# Mutating a nanobody against a Planctomycetota Rieske protein

The target is a Rieske (2Fe-2S) protein from Planctomycetota, possibly a single domain of it. The site spans several short strands and their neighbouring loops, with a mix of hydrophobic and polar side chains.

Target sequence: MAAVNLIEATAVPTGQAAEVVANGRIFAVFNVDGQFRVIDGICPHAGGPLGKGMLRGNIVTCPWHGWQFNVESGHHCLNQRLCQKTYDSRVENNQVVIDLE

Starting nanobody: QVQLQESGGGLVQAGGSLRLSCAASGRSIINYNMGWYRQAPGKERELVATIMDDGDTDYADSVRGRFTIARDNAKNTVYLQMNSLNPEDTAVYYCNALLLNRESYTFEEYWGQGTQVTVSS

Modelled complex:
């Protein structure tokens, strides 16, 4: 288990999303009213970049085909059995940080 | 630039049916992904059904098999046929139009004003 700095917290203003590559993996980082949510960044439909999606509240829309996910829970908005992996995050020294195995 | 106007809402008994319409103006919806959302009192607005520009449809699990979304591009209109209604379907229903630009990662989104659906037991 290792702490990984994903992105400067100030680089993701409220209501915004960012795509981050770290440790050979792609993450999507979202700022929802000051709460940073982190999920796997690859949409399971066709591989679209969730970190480049449209964020409205807790809902991200993939820019490729418009699939929608709740970024807090990871669940697809129509098919609840589809669930994107989520990561507990924290802010340390202006960095959004997660722990990876 | 796209204006959406929902109609067809009202009061209906449990087990009944309603057909909602969403008439679009200003631009053709042919390249837009269209959707129906609903918001019950005290709850977050939720996605109910989508129909893509290519005609592909998807539905929330709570309405799958009971609701059908359809588009008529020639009439610039989207429909939601709601069958086997139950009181949990009571909400304001909103039409949404979304245009995706995959190269620029930009979105054009438009909402209707909503139409009330009330299902009595």
């Amino acid at each position: 288990m290792a702490a990984v700095n994903l992105i400067e917290a100030t680089a993701v203003p409220t209501g915004q999303a960012a795509e981050v590559v770290a440790n050979g993996r792609i993450f999507a980082v979202f700022n929802v009213d000051g709460q940073f949510r982190v999920i796997d960044g690859i949409c399971p439909h066709a591989g679209g970049p969730l970190g480049k999606g449209m964020l409205r509240g807790n809902i991200v829309t993939c820019p490729w085909h418009g699939w929608q996910f709740n970024v807090e829970s990871g669940h697809h908005c129509l098919n609840q059995r589809l669930c994107q992996k989520t990561y507990d995050s924290r802010v340390e020294n202006n960095q959004v940080v997660i722990d990876l195995e | 630039q796209v204006q959406l106007q929902e109609s067809g809402g009202g009061l209906v008994q449990a087990g009944g049916s309603l057909r909602l319409s969403c008439a679009a103006s200003g631009r053709s919806i042919i390249n837009y992904n269209m959707g129906w959302y609903r918001q019950a009192p005290g709850k977050e607005r939720e996605l109910v059904a989508t129909i893509m520009d290519d005609g592909d449809t998807d539905y929330a699990d709570s309405v799958r098999g009971r609701f059908t979304i359809a588009r008529d591009n020639a009439k610039n209109t989207v429909y939601l046929q709601m069958n086997s209604l139950n009181p949990e379907d009571t909400a304001v229903y909103y039409c949404n139009a979304l245009l995706l630009n995959r190269e620029s990662y930009t979105f054009e989104e438009y909402w209707g004003q909503g139409t009330q659906v009330t299902v009595s037991s």

All structures and binding effects here are inferred by computation, not observed in experiments. Numbering runs sequentially along each chain and follows no antibody scheme. Residues belong to the nanobody unless marked as the target's.

In the starting model, CDR3 lies across target Pro49, Lys52 to Met54 and Pro63 to His65, and forms a salt bridge with target Arg56. Framework Tyr37 hydrogen-bonds to target Gln68, while Leu47 and Asp58 rest against target Leu78. Each round mutates the best design so far, the incumbent, and is compared with it.

## CDR3 and the neighbouring CDR2

Round 1 makes Asn101→Tyr at a CDR3 position with no stable target contact. Introducing it is predicted to lower binding. The tyrosine finds no partner either, so contacts do not explain the loss.

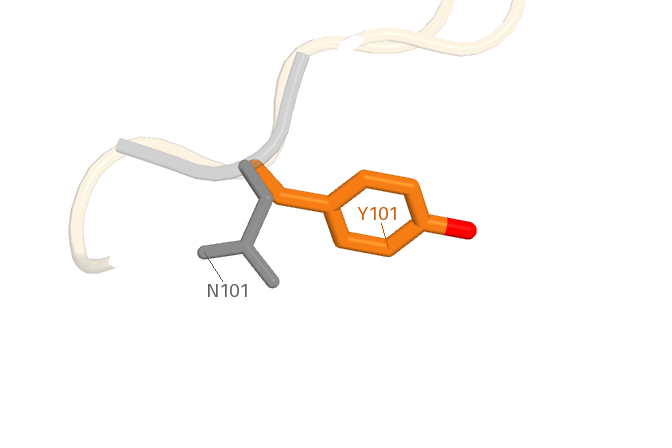
Asn101→Tyr, with the old side chain gray and the new one orange; target residues, blue in other close-ups, are too distant to appear. Only one of the repeated predictions is pictured each time, with dashes for its possible hydrogen bonds; some don't hold up in repeat predictions, and the text doesn't count them.

Round 2 makes Phe107→Tyr in CDR3, where the phenyl ring lies against target Gly53, Met54 and Pro63. In this variant, predicted recognition of the target is far poorer. No reliable bound arrangement emerges. Tyrosine adds only a hydroxyl, which may be costly to fit into a snug, largely nonpolar patch.

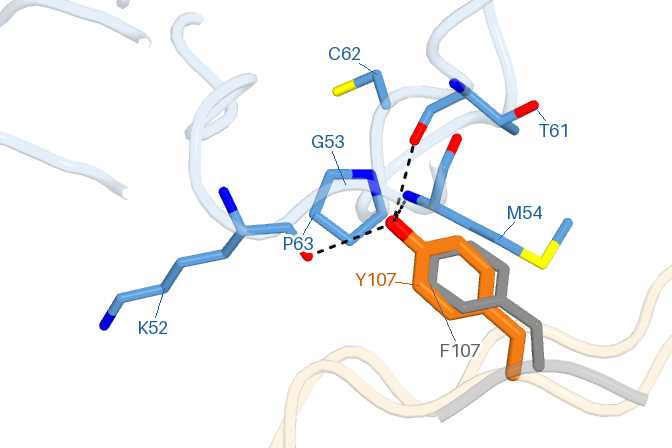
Phe107→Tyr beside target Gly53, Met54 and Thr61 to Pro63.

Round 3 combines Met52→Glu, Thr57→Pro and Asp58→Glu in CDR2. Met52 grazes target His65, Thr57 has no regular partner, and Asp58 leans on target Leu78. With these mutations, the modelled complex stays about as strong as before, and the incumbent stands. Glu52 brushes target His45, His65 and Trp67, Pro57 makes no lasting contact, and Glu58 only skims target Leu78. Asn33 in CDR1 gains a hydrogen bond to the backbone of target His65, so gains and losses may cancel.

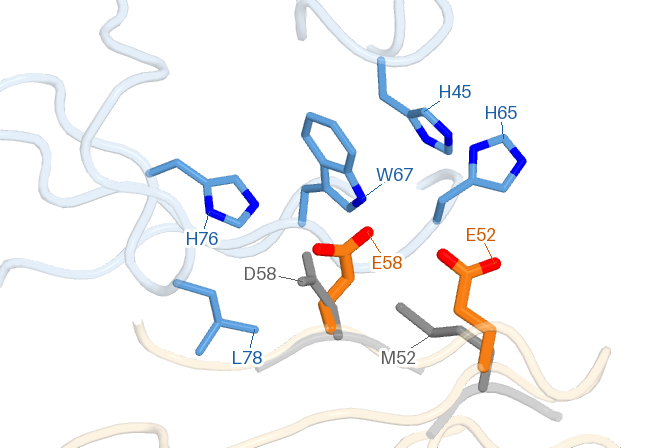
Asp58→Glu and Met52→Glu with target His45, His65, Trp67 and Leu78.

Round 4 makes Asp58→Tyr, Leu100→Pro and Tyr105→Phe. Asp58 contacts target Leu78; in CDR3, Leu100 meets target His65, and Tyr105 covers target Pro49, Lys52 and Pro63. Under these mutations, computed binding is much worse. The model cannot place the nanobody convincingly. Proline could distort CDR3, but three contact residues change together and none can be singled out.

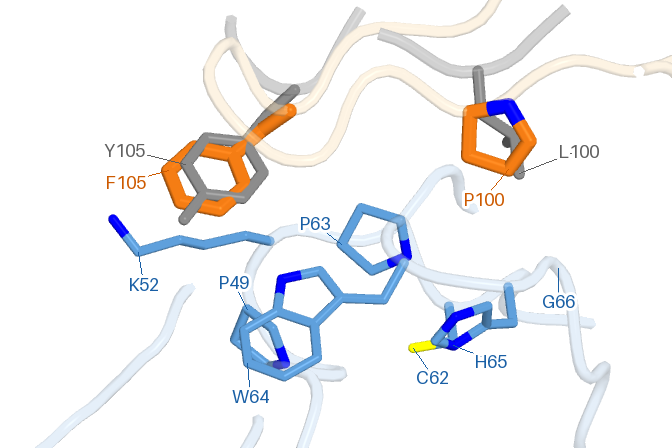
Leu100→Pro and Tyr105→Phe with target Pro49, Lys52, Pro63 and His65.

## CDR2, facing target His65 and Leu78

Round 5 tests Met52→Glu alone, replacing the methionine that grazes target His65. Predicted binding after this mutation is improved, and the variant becomes the incumbent. Glu52 lightly touches target His65 and Trp67, and the bond from Asn33 to the target His65 backbone appears again. Glutamate may suit this histidine-bearing edge and help Asn33 settle into place. The result also suggests that one or both of the other mutations in round 3 offset its benefit.

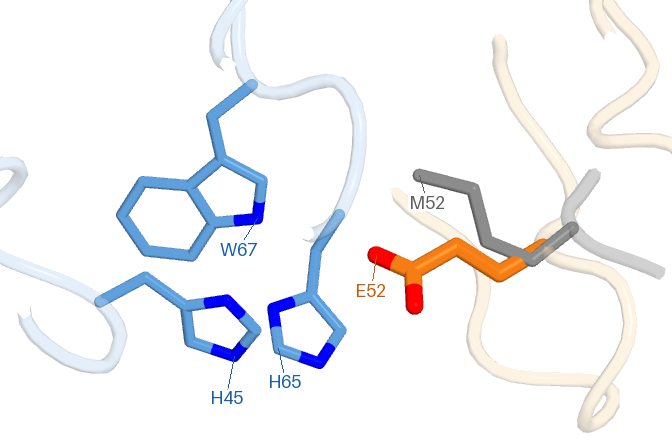
Met52→Glu near target His45, His65 and Trp67.

Round 6 changes a CDR2 residue with no steady partner on the target: Asp53→Ser. The expected outcome for binding is essentially no change. Serine is equally uninvolved, and Asp53 stays.

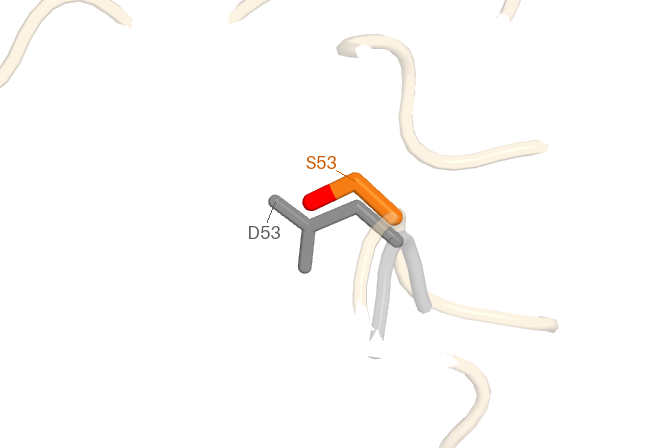
Asp53→Ser, with no target residue near enough to show.

Round 7 combines Thr57→Ala and Tyr59→Gly in CDR2 with Glu108→Tyr in CDR3. Of the old residues, only Tyr59 reaches the target, just brushing its Leu78. Introducing the trio is predicted to raise binding, and all three join Glu52 in the incumbent.

Ala57 and Tyr108 make no stable contact, and Gly59 remains marginal to target Leu78. The gains lie elsewhere: framework Asp61 and Arg64 hydrogen-bond to the backbones of target Gln80 and Leu78, respectively, and Phe107 now also meets target Thr61. Removing the bulky ring at position 59 plausibly lets the framework approach, although this round cannot apportion credit.

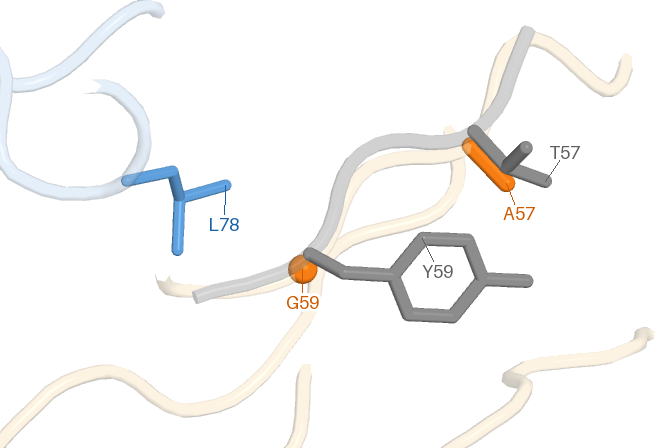
Tyr59→Gly and Thr57→Ala with target Leu78.

## CDR3 over target Met54 and Pro63

Round 8 makes Glu52→Leu, Leu100→Lys and Phe107→Tyr. Glu52 skims target His65 and Trp67, Leu100 sits on target Pro63 and His65, and Phe107 nestles among target Gly53, Met54, Thr61, Cys62 and Pro63. In this variant, modelled recognition is far poorer. There is no dependable complex to inspect. Making two hydrophobic contact residues more polar is a likely cause, and losing Glu52 may add to it.

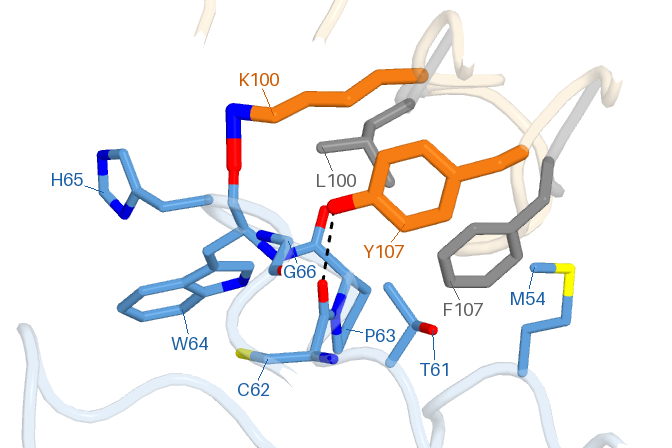
Phe107→Tyr and Leu100→Lys with target Met54 and Thr61 to Gly66.

Round 9 isolates Phe107→Tyr, with the original ring in that same patch. Owing to this mutation, the predicted complex weakens. Tyr107 keeps only target Met54, and Arg64 loses its bond to the target Leu78 backbone. As round 2 suggests, the hydroxyl probably keeps the ring from seating, which could shift the nanobody enough to disturb another part of the interface.

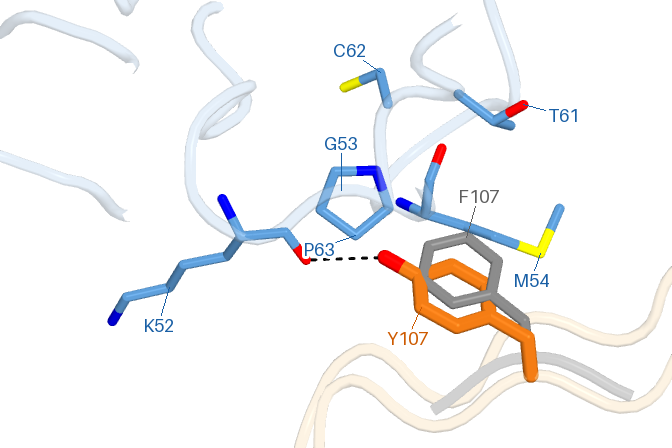
Phe107→Tyr among target Lys52 to Met54 and Thr61 to Pro63.

## The rim of the interface

Round 10 makes Tyr32→Phe, Glu52→Ala and Gly59→Tyr. Tyr32 in CDR1 has no regular contact, Glu52 lightly meets target His65 and Trp67, and Gly59 grazes target Leu78. Under these mutations, predicted binding is much worse. Ala52 settles against target His65, while Phe32 and Tyr59 add no contacts. Asn33 and Asp61 lose their bonds to the backbones of target His65 and Gln80, and Leu100 leaves target His65. Undoing two adopted mutations probably contributes, though their effects are not separated.

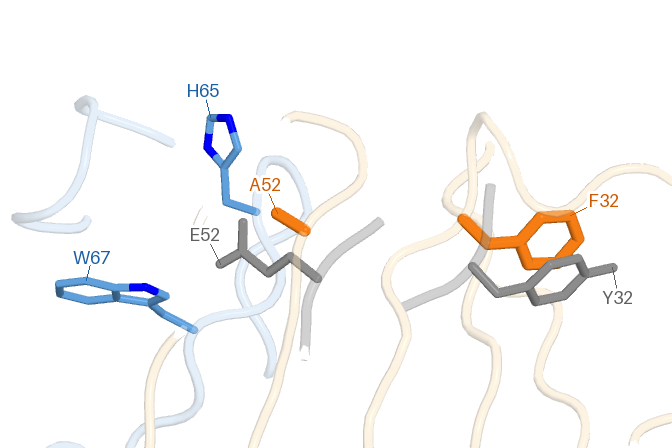
Glu52→Ala and Tyr32→Phe with target His65 and Trp67.

Round 11 combines Gly59→Tyr, at the fringe of target Leu78, with Asn101→Asp and Ser104→Thr at CDR3 positions lacking stable contacts. Computed binding after these mutations is reduced. Tyr59 only brushes target Leu78, the other two remain unengaged, and the Arg64 bond to the target Leu78 backbone disappears. Both variants that restore Tyr59 lose a framework hydrogen bond, which fits the idea that its ring gets in the way.

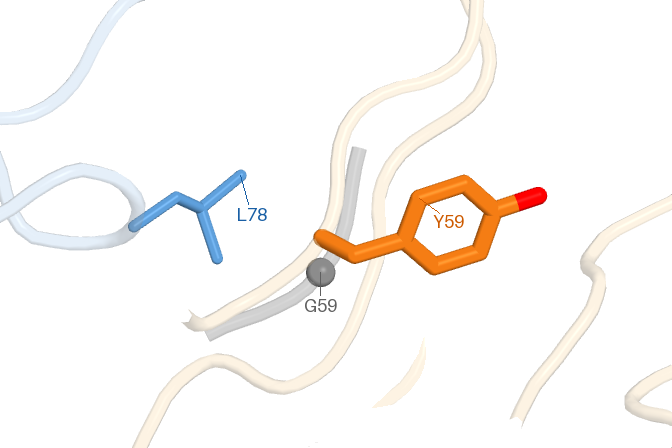
Gly59→Tyr beside target Leu78.

Round 12 tries Asp53→Ser on the current incumbent, where the aspartate still lacks a target partner. The predicted outcome is no real change, so it is not kept. Ser53 makes no lasting contact; Arg102 gains a hydrogen bond to target His65, without evident benefit.

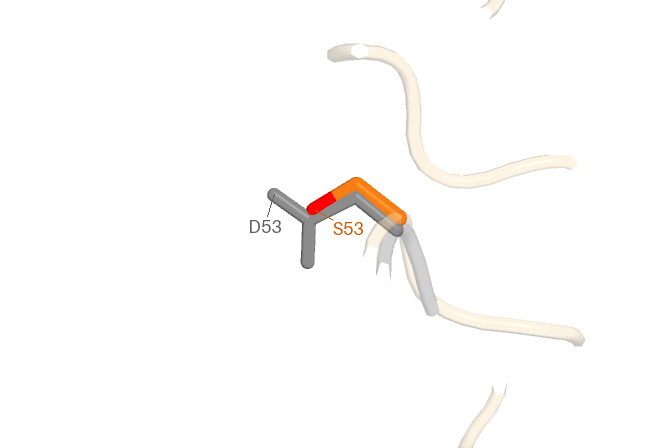
Asp53→Ser, with no target residue in drawing range.

Round 13 makes Ile30→Ser at a CDR1 position with no persistent contact. Introducing it is expected to leave binding about the same, and the incumbent stays. Serine does not engage the target either, which probably explains the tolerance.

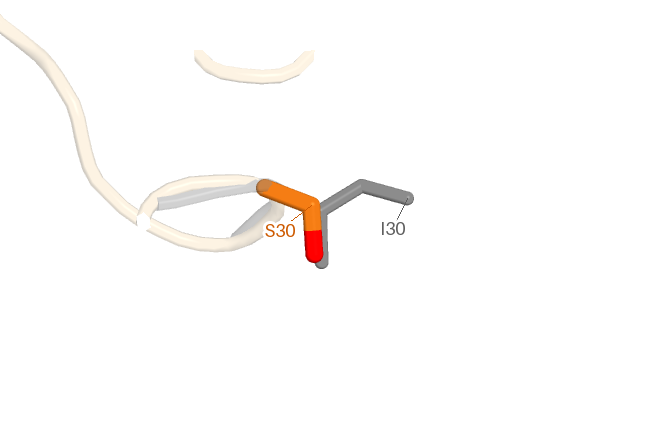
Ile30→Ser, with no target residue close enough to appear.

Round 14 tests Ser104→Thr alone, replacing a serine with no steady hold on the target. In this variant, predicted recognition is intact but no better, so Ser104 remains. Threonine also finds no partner. This points to Gly59→Tyr, Asn101→Asp or both as the source of the loss in round 11.

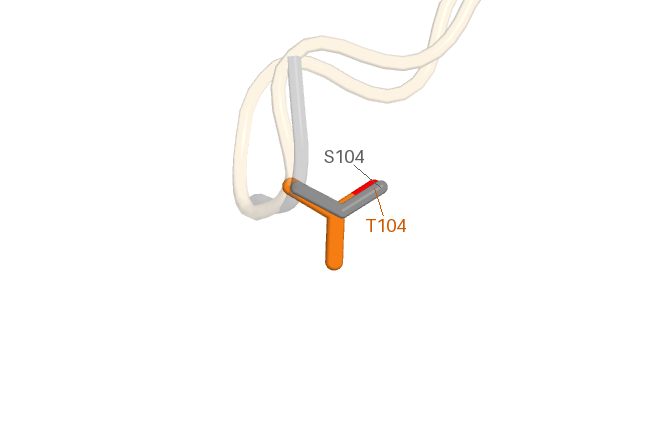
Ser104→Thr, with the target too far away to show.

## Polar contacts at target His65 and Arg56

Round 15 makes Asn33→His, Glu52→Leu and Phe107→Tyr. Asn33 bonds to the target His65 backbone, Glu52 grazes target His65 and Trp67, and Phe107 fills the patch around target Met54 and Pro63. Owing to these mutations, the modelled complex weakens sharply. Its geometry is too uncertain to read. Since Tyr107 is unfavorable alone, the cost of the other two mutations remains unknown.

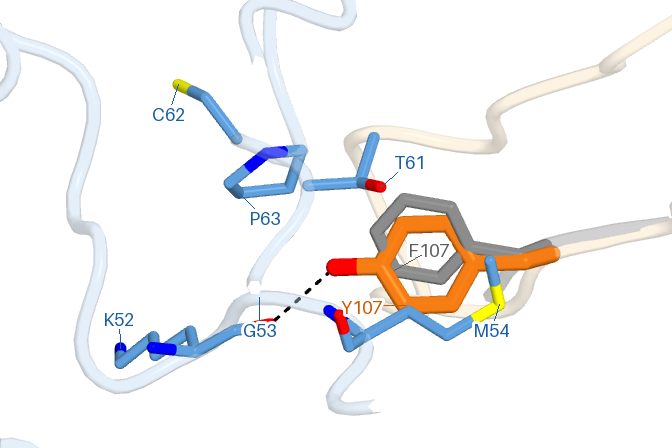
Phe107→Tyr with target Gly53, Met54, Thr61 and Pro63.

Round 16 makes Glu109→Ile in CDR3, replacing the salt-bridge partner of target Arg56. Under this mutation, predicted binding is far worse. No trustworthy docking arrangement remains. Isoleucine cannot pair with arginine's positive charge, so the bridge is probably an important anchor.

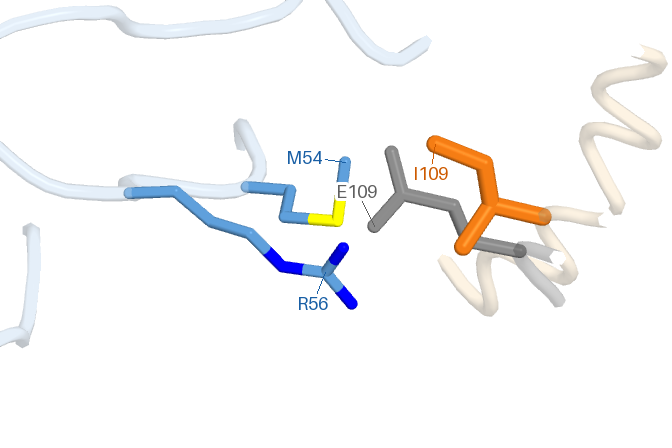
Glu109→Ile near target Met54 and Arg56.

## The whole interface

The best design is the incumbent from round 7, carrying Met52→Glu, Thr57→Ala, Tyr59→Gly and Glu108→Tyr. Its predicted binding is far better than the start's, with moderate confidence in the modelled interface.

Final nanobody: QVQLQESGGGLVQAGGSLRLSCAASGRSIINYNMGWYRQAPGKERELVATIEDDGDADGADSVRGRFTIARDNAKNTVYLQMNSLNPEDTAVYYCNALLLNRESYTFYEYWGQGTQVTVSS

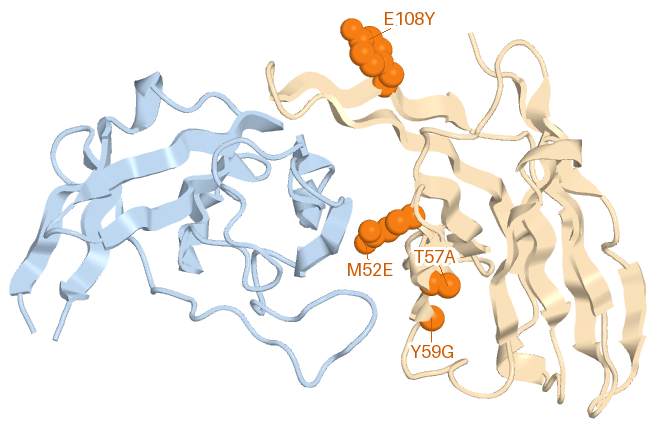
The final complex, with the target pale blue, the nanobody pale orange and the side chains that differ from the start as orange spheres.

The predictions favor a CDR3 with phenylalanine at 107, against target Met54 and Pro63, and an acidic residue at 109, opposite target Arg56. Single mutations support both. Hydrophobic Leu100, aromatic Tyr105 and the long side chain of Arg102 cover target Pro63 to His65, though their individual contributions are untested.

Around that core, the models favor glutamate at 52, accompanied by the Asn33 bond to the target His65 backbone. More tentatively, they favor a small residue at 59, with Asp61 and Arg64 reaching the target backbone at Gln80 and Leu78. Leu47, Thr50 and Asp58 surround target Leu78, and Tyr37 bonds to target Gln68.

Positions 30, 53 and 104 tolerate the small polar replacements tried. The predictions argue against tyrosine at 107 or 101, a hydrophobic replacement for Glu109, and combinations that put proline or lysine at 100 or take glutamate away from 52.